Side-chain replacements in a nanobody against KaiB

A glutamate on one helix of KaiB, a bacterial circadian clock protein, lay within reach of two loops of the starting nanobody, which hydrogen bonded to it through both side chain and backbone. All structures and outcomes here are computed predictions, and none was measured in a laboratory.

Target sequence: MRVTMASPRAAGAEIWELRLYVADRSPNCLLALANLEDACEKYLAGRYQLEVVDLQKDPRRAADDQILAVPTLVRRLPEPVRKVVGDLSDTDRLLAGLQLRRIDGAT

Starting nanobody: QVQLVESGGRLVQTGGSLRLSCAASGDLSGTKYIGWFRQAPGKEREFVAAIHLSSGNMYYADSVAGRFTISRDNAKNTVALQMNSLKPEDTAIYYCAARPVLYMTDDYDYWGQGTQVTVSS

A model of the two together, with the target as the first chain:
């Protein structure tokens, strides 16, 4: 499911493109999604798009980002591409892995 | 257990307005979002709007942004969808949902029975 946020955000905010690879509704994958949504709500509200890719339904999509394990989060924008593997339960590791808030209004 | 009761669906004319309501009761401890989905005949259920319960952040499908407003009554577990500038393509059954995540359907989602909205030309 793809959900487009229309929440109000300041003009000129960069939109992050995030993709979460999962392999069904397993507890680890649902935990990763919940942790990711919580982080996006806190740090990226109004500034992200998230696609959830279920590799059990479409296994060929793993090649798009060279996915070797699930769950894996990929930040496709802003560049460079970053990956975080696992259930995303460590918020500091998640934020560090994403280099969150690279853009602080300068660009 | 979460119980959801939608109300407010009816026939309206193009350009009209309508307010849907969803009363949520029961144990909401696992619920992070309450929102609205809709399903037109012959189409898949599609996201309309949702509110994140702890932050109050609001999410809209592009097709309804600027015309629909989701809101929450802070004295009740009631979520409303104000629908303005209605179009025939808004005709659908509207479902309230209580969900632990926004971007993925799972076994822990709770759904209402739906309320019919019909927009005539």
């Amino acid at each position: 499911m793809r959900v487009t946020m229309a929440s109000p955000r300041a003009a000129g905010a960069e939109i992050w493109e995030l993709r979460l690879y999962v392999a069904d509704r397993s507890p680890n994958c649902l935990l990763a999604l919940a942790n990711l949504e919580d982080a996006c709500e806190k740090y990226l509200a109004g500034r992200y798009q998230l696609e959830v890719v279920d590799l059990q339904k479409d296994p060929r999509r793993a090649a798009d980002d060279q996915i070797l394990a699930v769950p894996t989060l990929v930040r496709r924008l802003p560049e460079p591409v970053r990956k975080v593997v696992g259930d995303l339960s460590d918020t500091d590791r998640l934020l560090a892995g994403l280099q969150l808030r690279r853009i602080d209004g300068a660009t | 257990q979460v119980q959801l009761v939608e109300s407010g669906g009816r026939l309206v004319q193009t350009g009209g307005s309508l307010r849907l309501s969803c009363a949520a009761s029961g144990d909401l401890s696992g619920t992070k979002y309450i929102g609205w989905f809709r399903q037109a005949p012959g189409k898949e259920r599609e996201f309309v709007a949702a509110i994140h319960l702890s932050s109050g952040n609001m999410y809209y499908a592009d097709s309804v942004a600027g015309r629909f407003t989701i809101s929450r009554d802070n004295a009740k577990n009631t979520v409303a969808l104000q629908m303005n500038s209605l179009k025939p393509e808004d005709t659908a059954i509207y479902y309230c949902a209580a969900r632990p995540v926004l971007y993925m359907t799972d076994d822990y989602d709770y759904w209402g029975q739906g309320t019919q909205v019909t927009v005539s030309s």

Numbering runs sequentially along each chain and follows no antibody scheme. That glutamate was the target's Glu37, flanked on the helix by Asp38 and Glu41. Each design was made from, and compared with, the best one so far, called the baseline.

1. Changing tyrosine 33 to phenylalanine in CDR1 was predicted to weaken binding, and the baseline stood. The tyrosine had hydrogen bonded to the target's Glu37. Phenylalanine keeps the ring but lacks the hydroxyl, and the variant could not be placed reliably, suggesting that this bond helped position the nanobody.

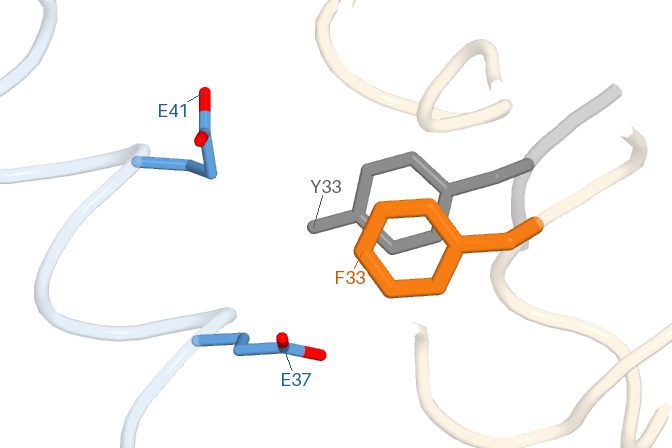
Tyrosine 33 to phenylalanine near KaiB's Glu37 and Glu41, with the old side chain gray, the new one orange and target residues blue. Dashes in these pictures mark polar contacts in a single prediction; some don't hold up in repeat predictions, and the text doesn't count them.

2. With tyrosine 59 to isoleucine in CDR2, predicted affinity was far higher, and this design became the baseline. Isoleucine gave up a hydrogen bond to the target's Glu41 but still rested against that residue and Met5. Elsewhere, the binder's His52 gained a hydrogen bond to KaiB's Asp38, and its Tyr33 settled against Glu37. The smaller hydrophobic side chain may have let the neighboring loops seat better.

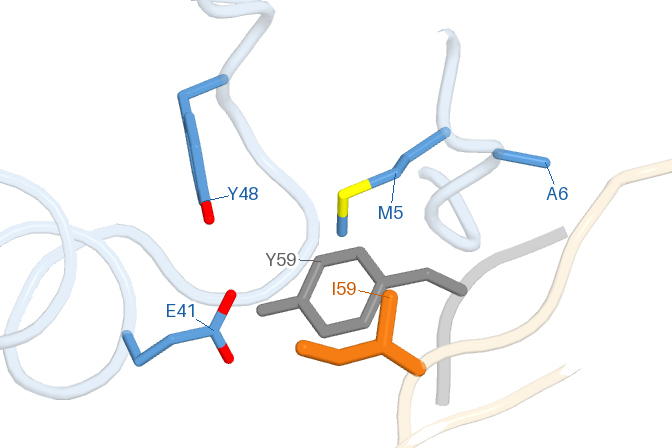
Tyrosine 59 to isoleucine, with the target's Met5, Glu41 and Tyr48.

3. Replacing tyrosine 103 with arginine in CDR3 was predicted to diminish binding greatly, so it was dropped. The ring had lain among the target's Met5, Leu33, Glu37 and Leu50, with a hydrogen bond to Tyr48. No dependable arrangement emerged for arginine, whose charge probably suited this largely nonpolar hollow poorly.

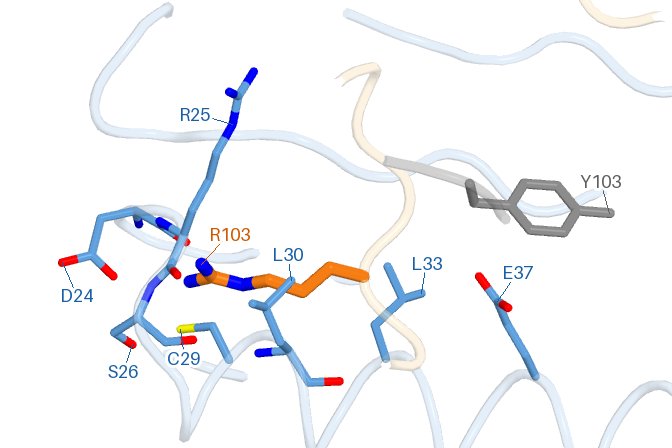
Tyrosine 103 to arginine, overlaid on the earlier pose near KaiB's Arg25, Leu33 and Glu37.

4. The design carrying lysine 32 to phenylalanine in CDR1 was expected to be a much weaker binder and was set aside. Lysine had formed a salt bridge with the target's Asp38, whereas the variant's position remained uncertain. A bulky, uncharged ring was presumably a poor neighbor for the acidic helix.

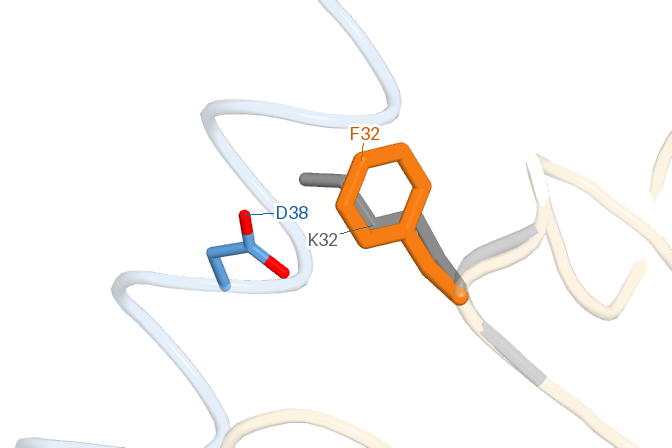
Lysine 32 to phenylalanine, superimposed on the earlier pose beside the target's Asp38.

5. Serine 55 to tyrosine, in CDR2, was predicted to be beneficial and was carried forward. Serine had only grazed the target's Glu41, while tyrosine spread across Asp38, Glu41 and Lys42. The binder's His52 lost its packing against Asp38, but the wider coverage of the helix apparently outweighed that.

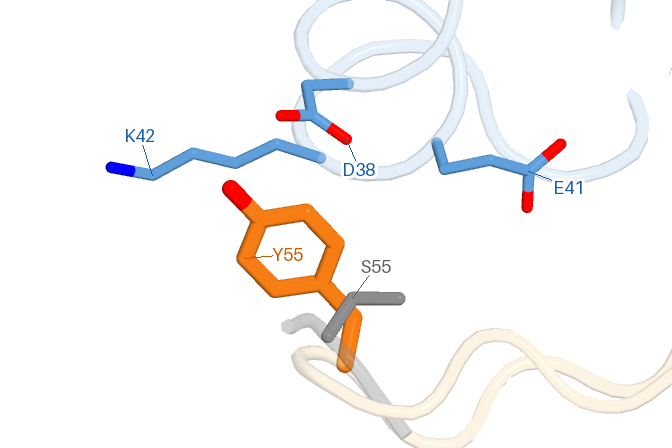
Serine 55 to tyrosine, with KaiB's Asp38, Glu41 and Lys42.

6. For leucine 102 to glycine in CDR3, predicted affinity was much lower, leaving the baseline in place. Leucine had touched the target's Val3 while its backbone hydrogen bonded to Glu37. The variant did not dock convincingly. Glycine removes the hydrophobic side chain and may also have loosened the backbone that made this bond.

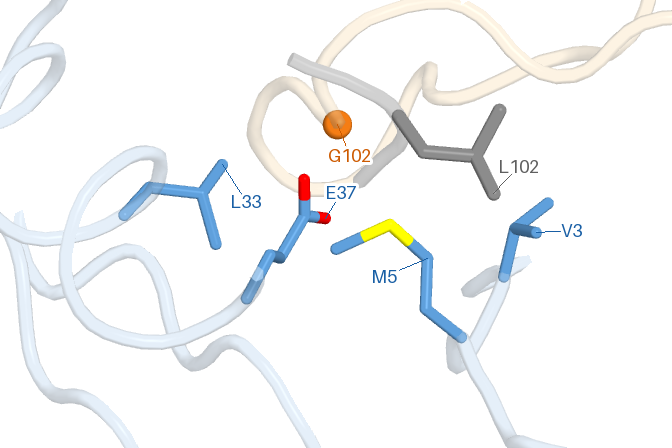
Leucine 102 to glycine, with the target's Val3, Met5, Leu33 and Glu37.

7. Together, tyrosine 55 to serine, isoleucine 59 to tyrosine and aspartate 107 to proline in CDR3 were predicted to be strongly deleterious and were not kept. Position 55 lost most of its hold on the helix, although Tyr59 regained its hydrogen bond to KaiB's Glu41. Pro107 rested on the target's Arg25 in place of a salt bridge. Undoing both earlier gains could account for the result, leaving proline's own effect unclear.

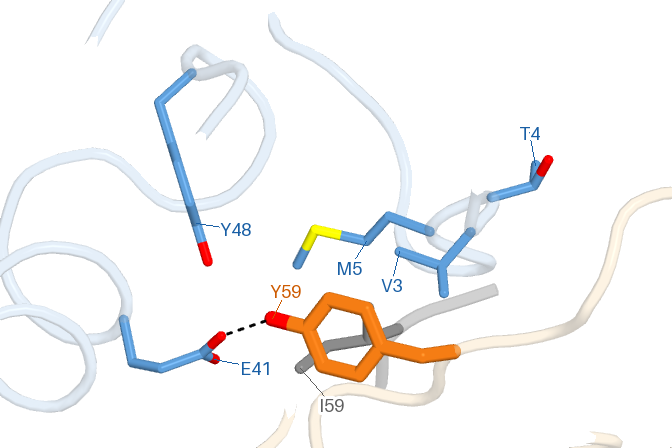
Isoleucine 59 to tyrosine, with KaiB's Val3, Met5 and Glu41.

8. Exchanging tyrosine 103 for tryptophan was predicted to weaken binding sharply, and tyrosine stayed. Tryptophan kept the backbone hydrogen bond to the target's Glu37 and still touched Val3 and Met5, but lost Leu33 and Leu50. The binder's Val101 also came away from Glu37. The larger ring seemed to fit the hollow less well.

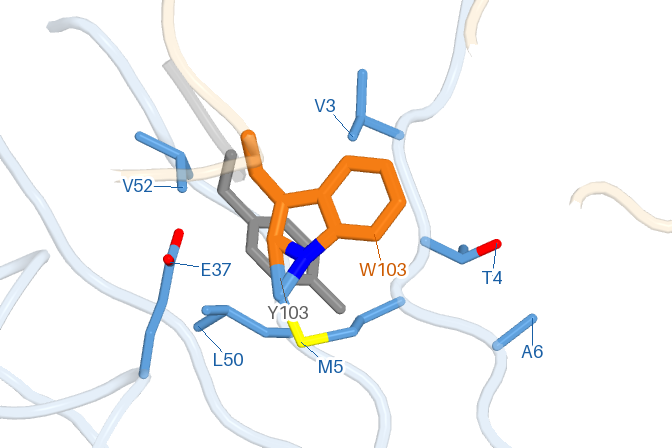
Tyrosine 103 to tryptophan, with the target's Val3, Met5, Glu37 and Leu50.

9. On its own, aspartate 107 to proline was predicted to boost binding, giving a new baseline. A salt bridge to the target's Arg25 gave way to light contact with Arg25 and Leu30, so the contacts did not explain the gain. Proline may have stiffened CDR3 in a useful shape. The loss in design 7 therefore probably came from its reversions.

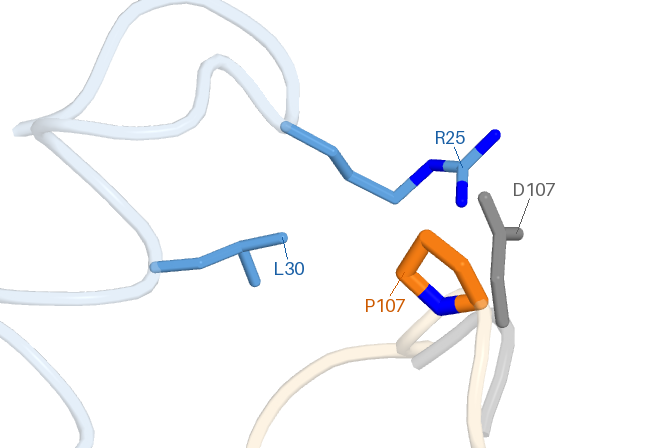
Aspartate 107 to proline, with KaiB's Arg25 and Leu30.

10. Combining tyrosine 55 to serine, methionine 104 to leucine in CDR3 and proline 107 to aspartate gave far lower predicted affinity, and the baseline held. Met104 had lain against the target's Val22, Arg25, Leu33 and Val52, but the variant had no trustworthy placement. Since the other replacements reversed earlier gains, leucine could not be judged separately.

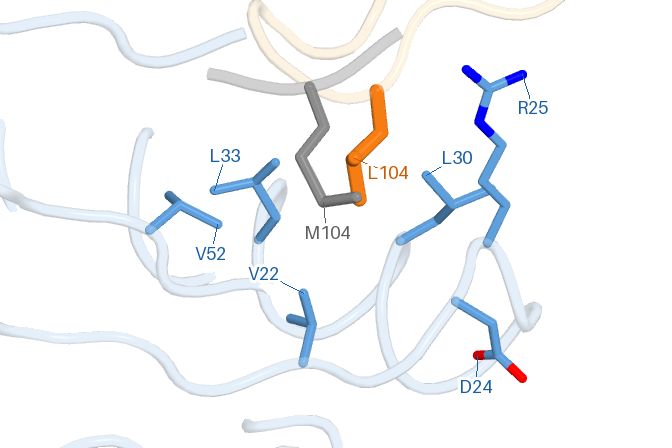
Methionine 104 to leucine, with the target's Val22, Arg25, Leu33 and Val52.

11. Methionine 58 to leucine in CDR2, joined by methionine 104 to tyrosine and threonine 105 to aspartate in CDR3, was predicted to strengthen binding. All three entered the baseline. Tyr104 lost the target's Val22 and Leu33 but kept Arg25 and Val52, and added hydrogen bonds to Asp54 and Lys57. Position 58 made no consistent contact before or after, and position 105 still only brushed KaiB's Arg25 and Leu30. Tyrosine, pairing a ring with a polar tip, offered a plausible explanation, though it was never tested alone.

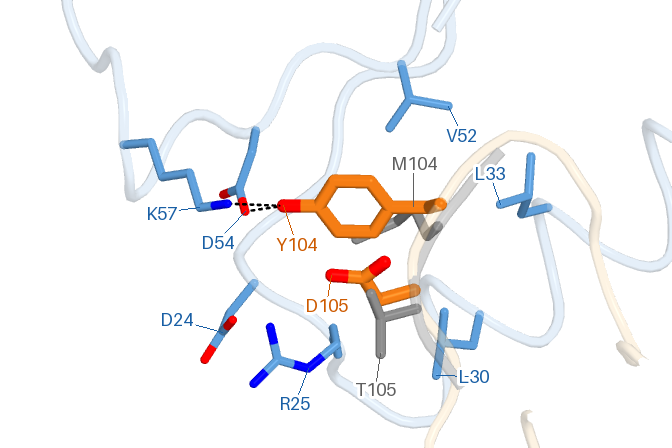
Methionine 104 to tyrosine and threonine 105 to aspartate, with KaiB's Arg25, Val52, Asp54 and Lys57.

12. A design with histidine 52 to tyrosine in CDR2, tyrosine 55 to asparagine and leucine 102 to glutamate was expected to be a far weaker binder and was discarded. The original residues had touched the target's Glu41, the surrounding helix and Val3, respectively. The variant's placement was uncertain. Lost packing, or a new negative charge near KaiB's Glu37, might have contributed, but no single replacement could be blamed.

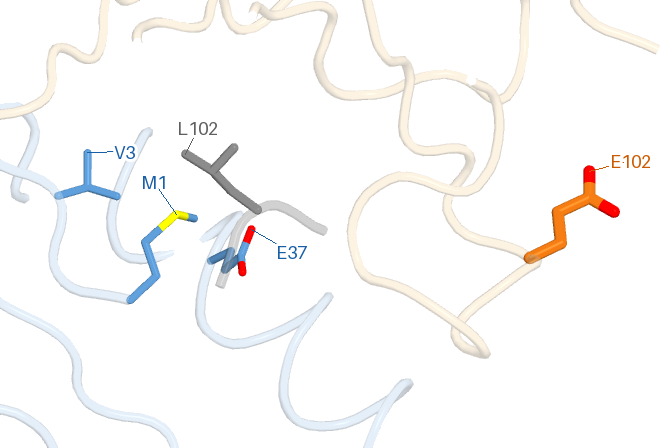
Leucine 102 to glutamate, laid over the earlier pose near the target's Met1, Val3 and Glu37.

13. Predicted affinity was much lower with tyrosine 103 to isoleucine, which was not retained. Isoleucine touched the target's Met1, Val3, Leu50 and Val52 and kept the backbone bond to Glu37, but no longer packed against Glu37 or Tyr48. Alongside arginine and tryptophan, this suggested that the hollow favored tyrosine's particular shape over bulk or hydrophobicity alone.

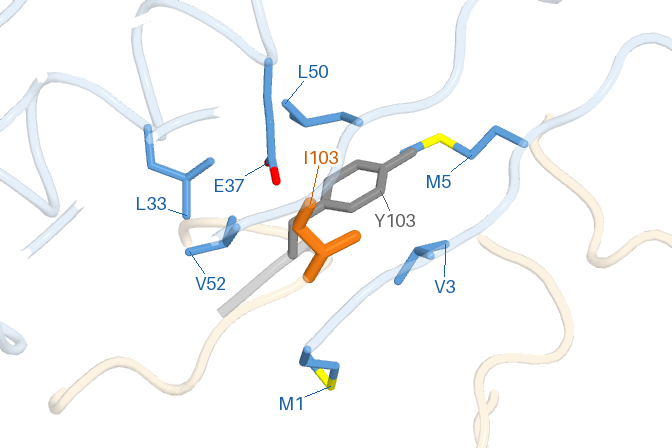
Tyrosine 103 to isoleucine, with KaiB's Val3, Glu37, Leu50 and Val52.

14. Leucine 58 to phenylalanine, aspartate 105 to tryptophan and aspartate 106 to asparagine in CDR3 were jointly predicted to diminish binding, so none was adopted. Phe58 stayed clear of the target, Trp105 reached KaiB's Met1 and made a backbone hydrogen bond to Arg25, and Asn106 leaned on Leu30. However, the binder lost hydrogen bonds from Tyr55 to Asp38 and from Tyr104 to Lys57. Despite gains elsewhere, the new contacts may have come at the expense of better ones.

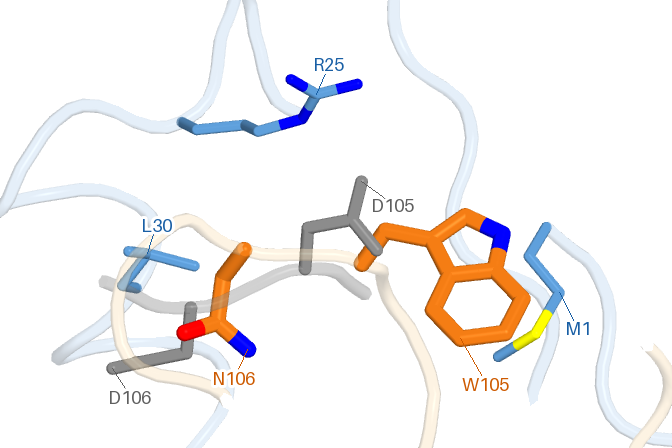
Aspartate 105 to tryptophan and aspartate 106 to asparagine, with the target's Met1, Arg25 and Leu30.

15. Turning tyrosine 33 to valine was predicted to be highly deleterious, and the baseline remained. Tyrosine had both packed against and hydrogen bonded to the target's Glu37, while the valine design found no reliable orientation. With the milder loss for phenylalanine on an earlier baseline, this hinted that ring and hydroxyl both mattered.

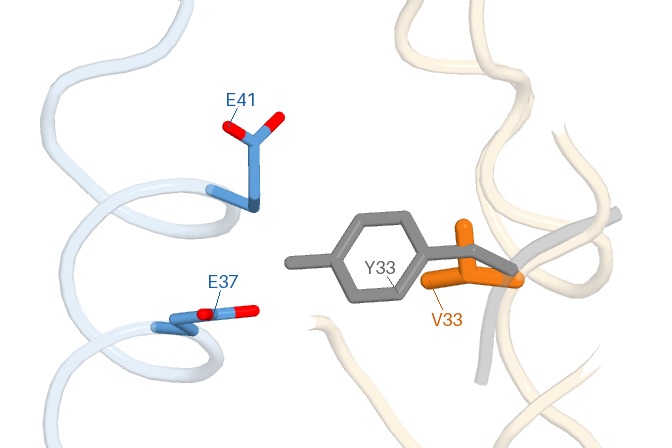
Tyrosine 33 to valine, set onto the earlier pose beside KaiB's Glu37 and Glu41.

16. Lengthening aspartate 105 to glutamate was predicted to be neutral, so aspartate was kept. Glutamate formed salt bridges with the target's Arg25 and Lys57 and a hydrogen bond to the backbone of Met1. Meanwhile the binder's Phe37, Phe47 and Ile59 lost their packing against KaiB's N-terminal segment, perhaps cancelling the gain.

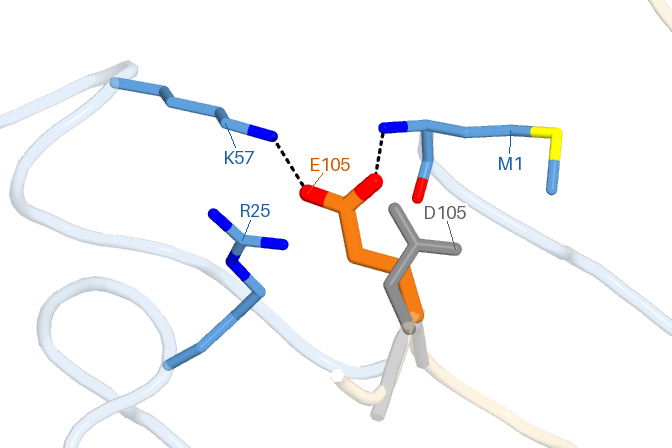
Aspartate 105 to glutamate, with the target's Met1, Arg25 and Lys57.

17. Histidine 52 to lysine was predicted to weaken binding greatly and was left out. Histidine had rested against the target's Glu41, and the variant could not be positioned with confidence. Although a positive charge might seem suited to this acidic patch, the compact ring probably fitted better than a long, flexible chain.

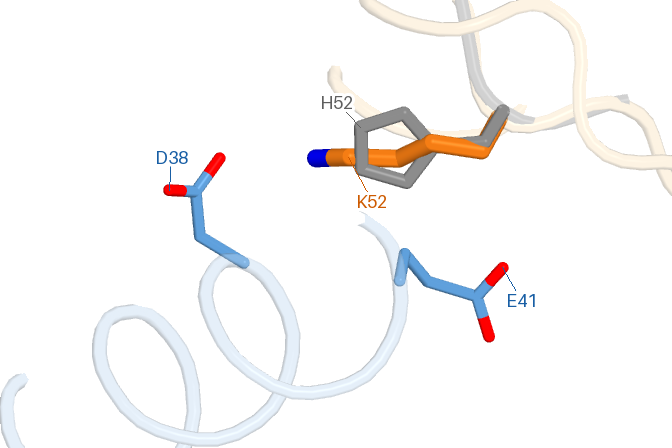
Histidine 52 to lysine, overlaid on the earlier pose near KaiB's Asp38 and Glu41.

Design 11 was the best overall, with a confidently modelled interface and far higher predicted affinity than the start. It carried the replacements Tyr55, Leu58, Ile59, Tyr104, Asp105 and Pro107.

Final nanobody: QVQLVESGGRLVQTGGSLRLSCAASGDLSGTKYIGWFRQAPGKEREFVAAIHLSYGNLIYADSVAGRFTISRDNAKNTVALQMNSLKPEDTAIYYCAARPVLYYDDPYDYWGQGTQVTVSS

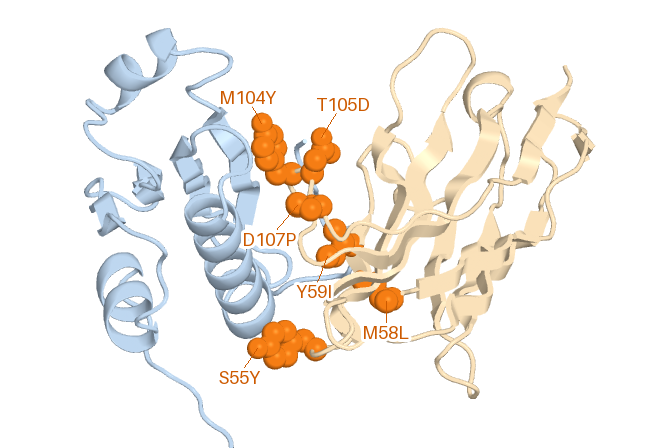
The final complex, with KaiB pale blue, the nanobody pale orange and side chains that differ from the start as orange spheres.

Against KaiB, the predictions favored a binder centered on the target's Glu37, holding it with the hydroxyl of Tyr33 and the backbones of Leu102 and Tyr103. The nonpolar hollow beside it preferred tyrosine at binder position 103 to every alternative tried. Along the helix, the preferred binder residues were a compact histidine at 52, a broad tyrosine at 55 and a hydrophobic isoleucine at 59. Proline helped at 107, and tyrosine at 104, reaching the target's Asp54 and Lys57, belonged to a favorable combination.

The predictions argued against trimming the binder's Tyr33 or Leu102, or putting phenylalanine in place of Lys32, even though that lysine's salt bridge was absent from the final model. They also discouraged relying on charge alone, since neither lysine at 52 nor new salt bridges from 105 improved predicted binding.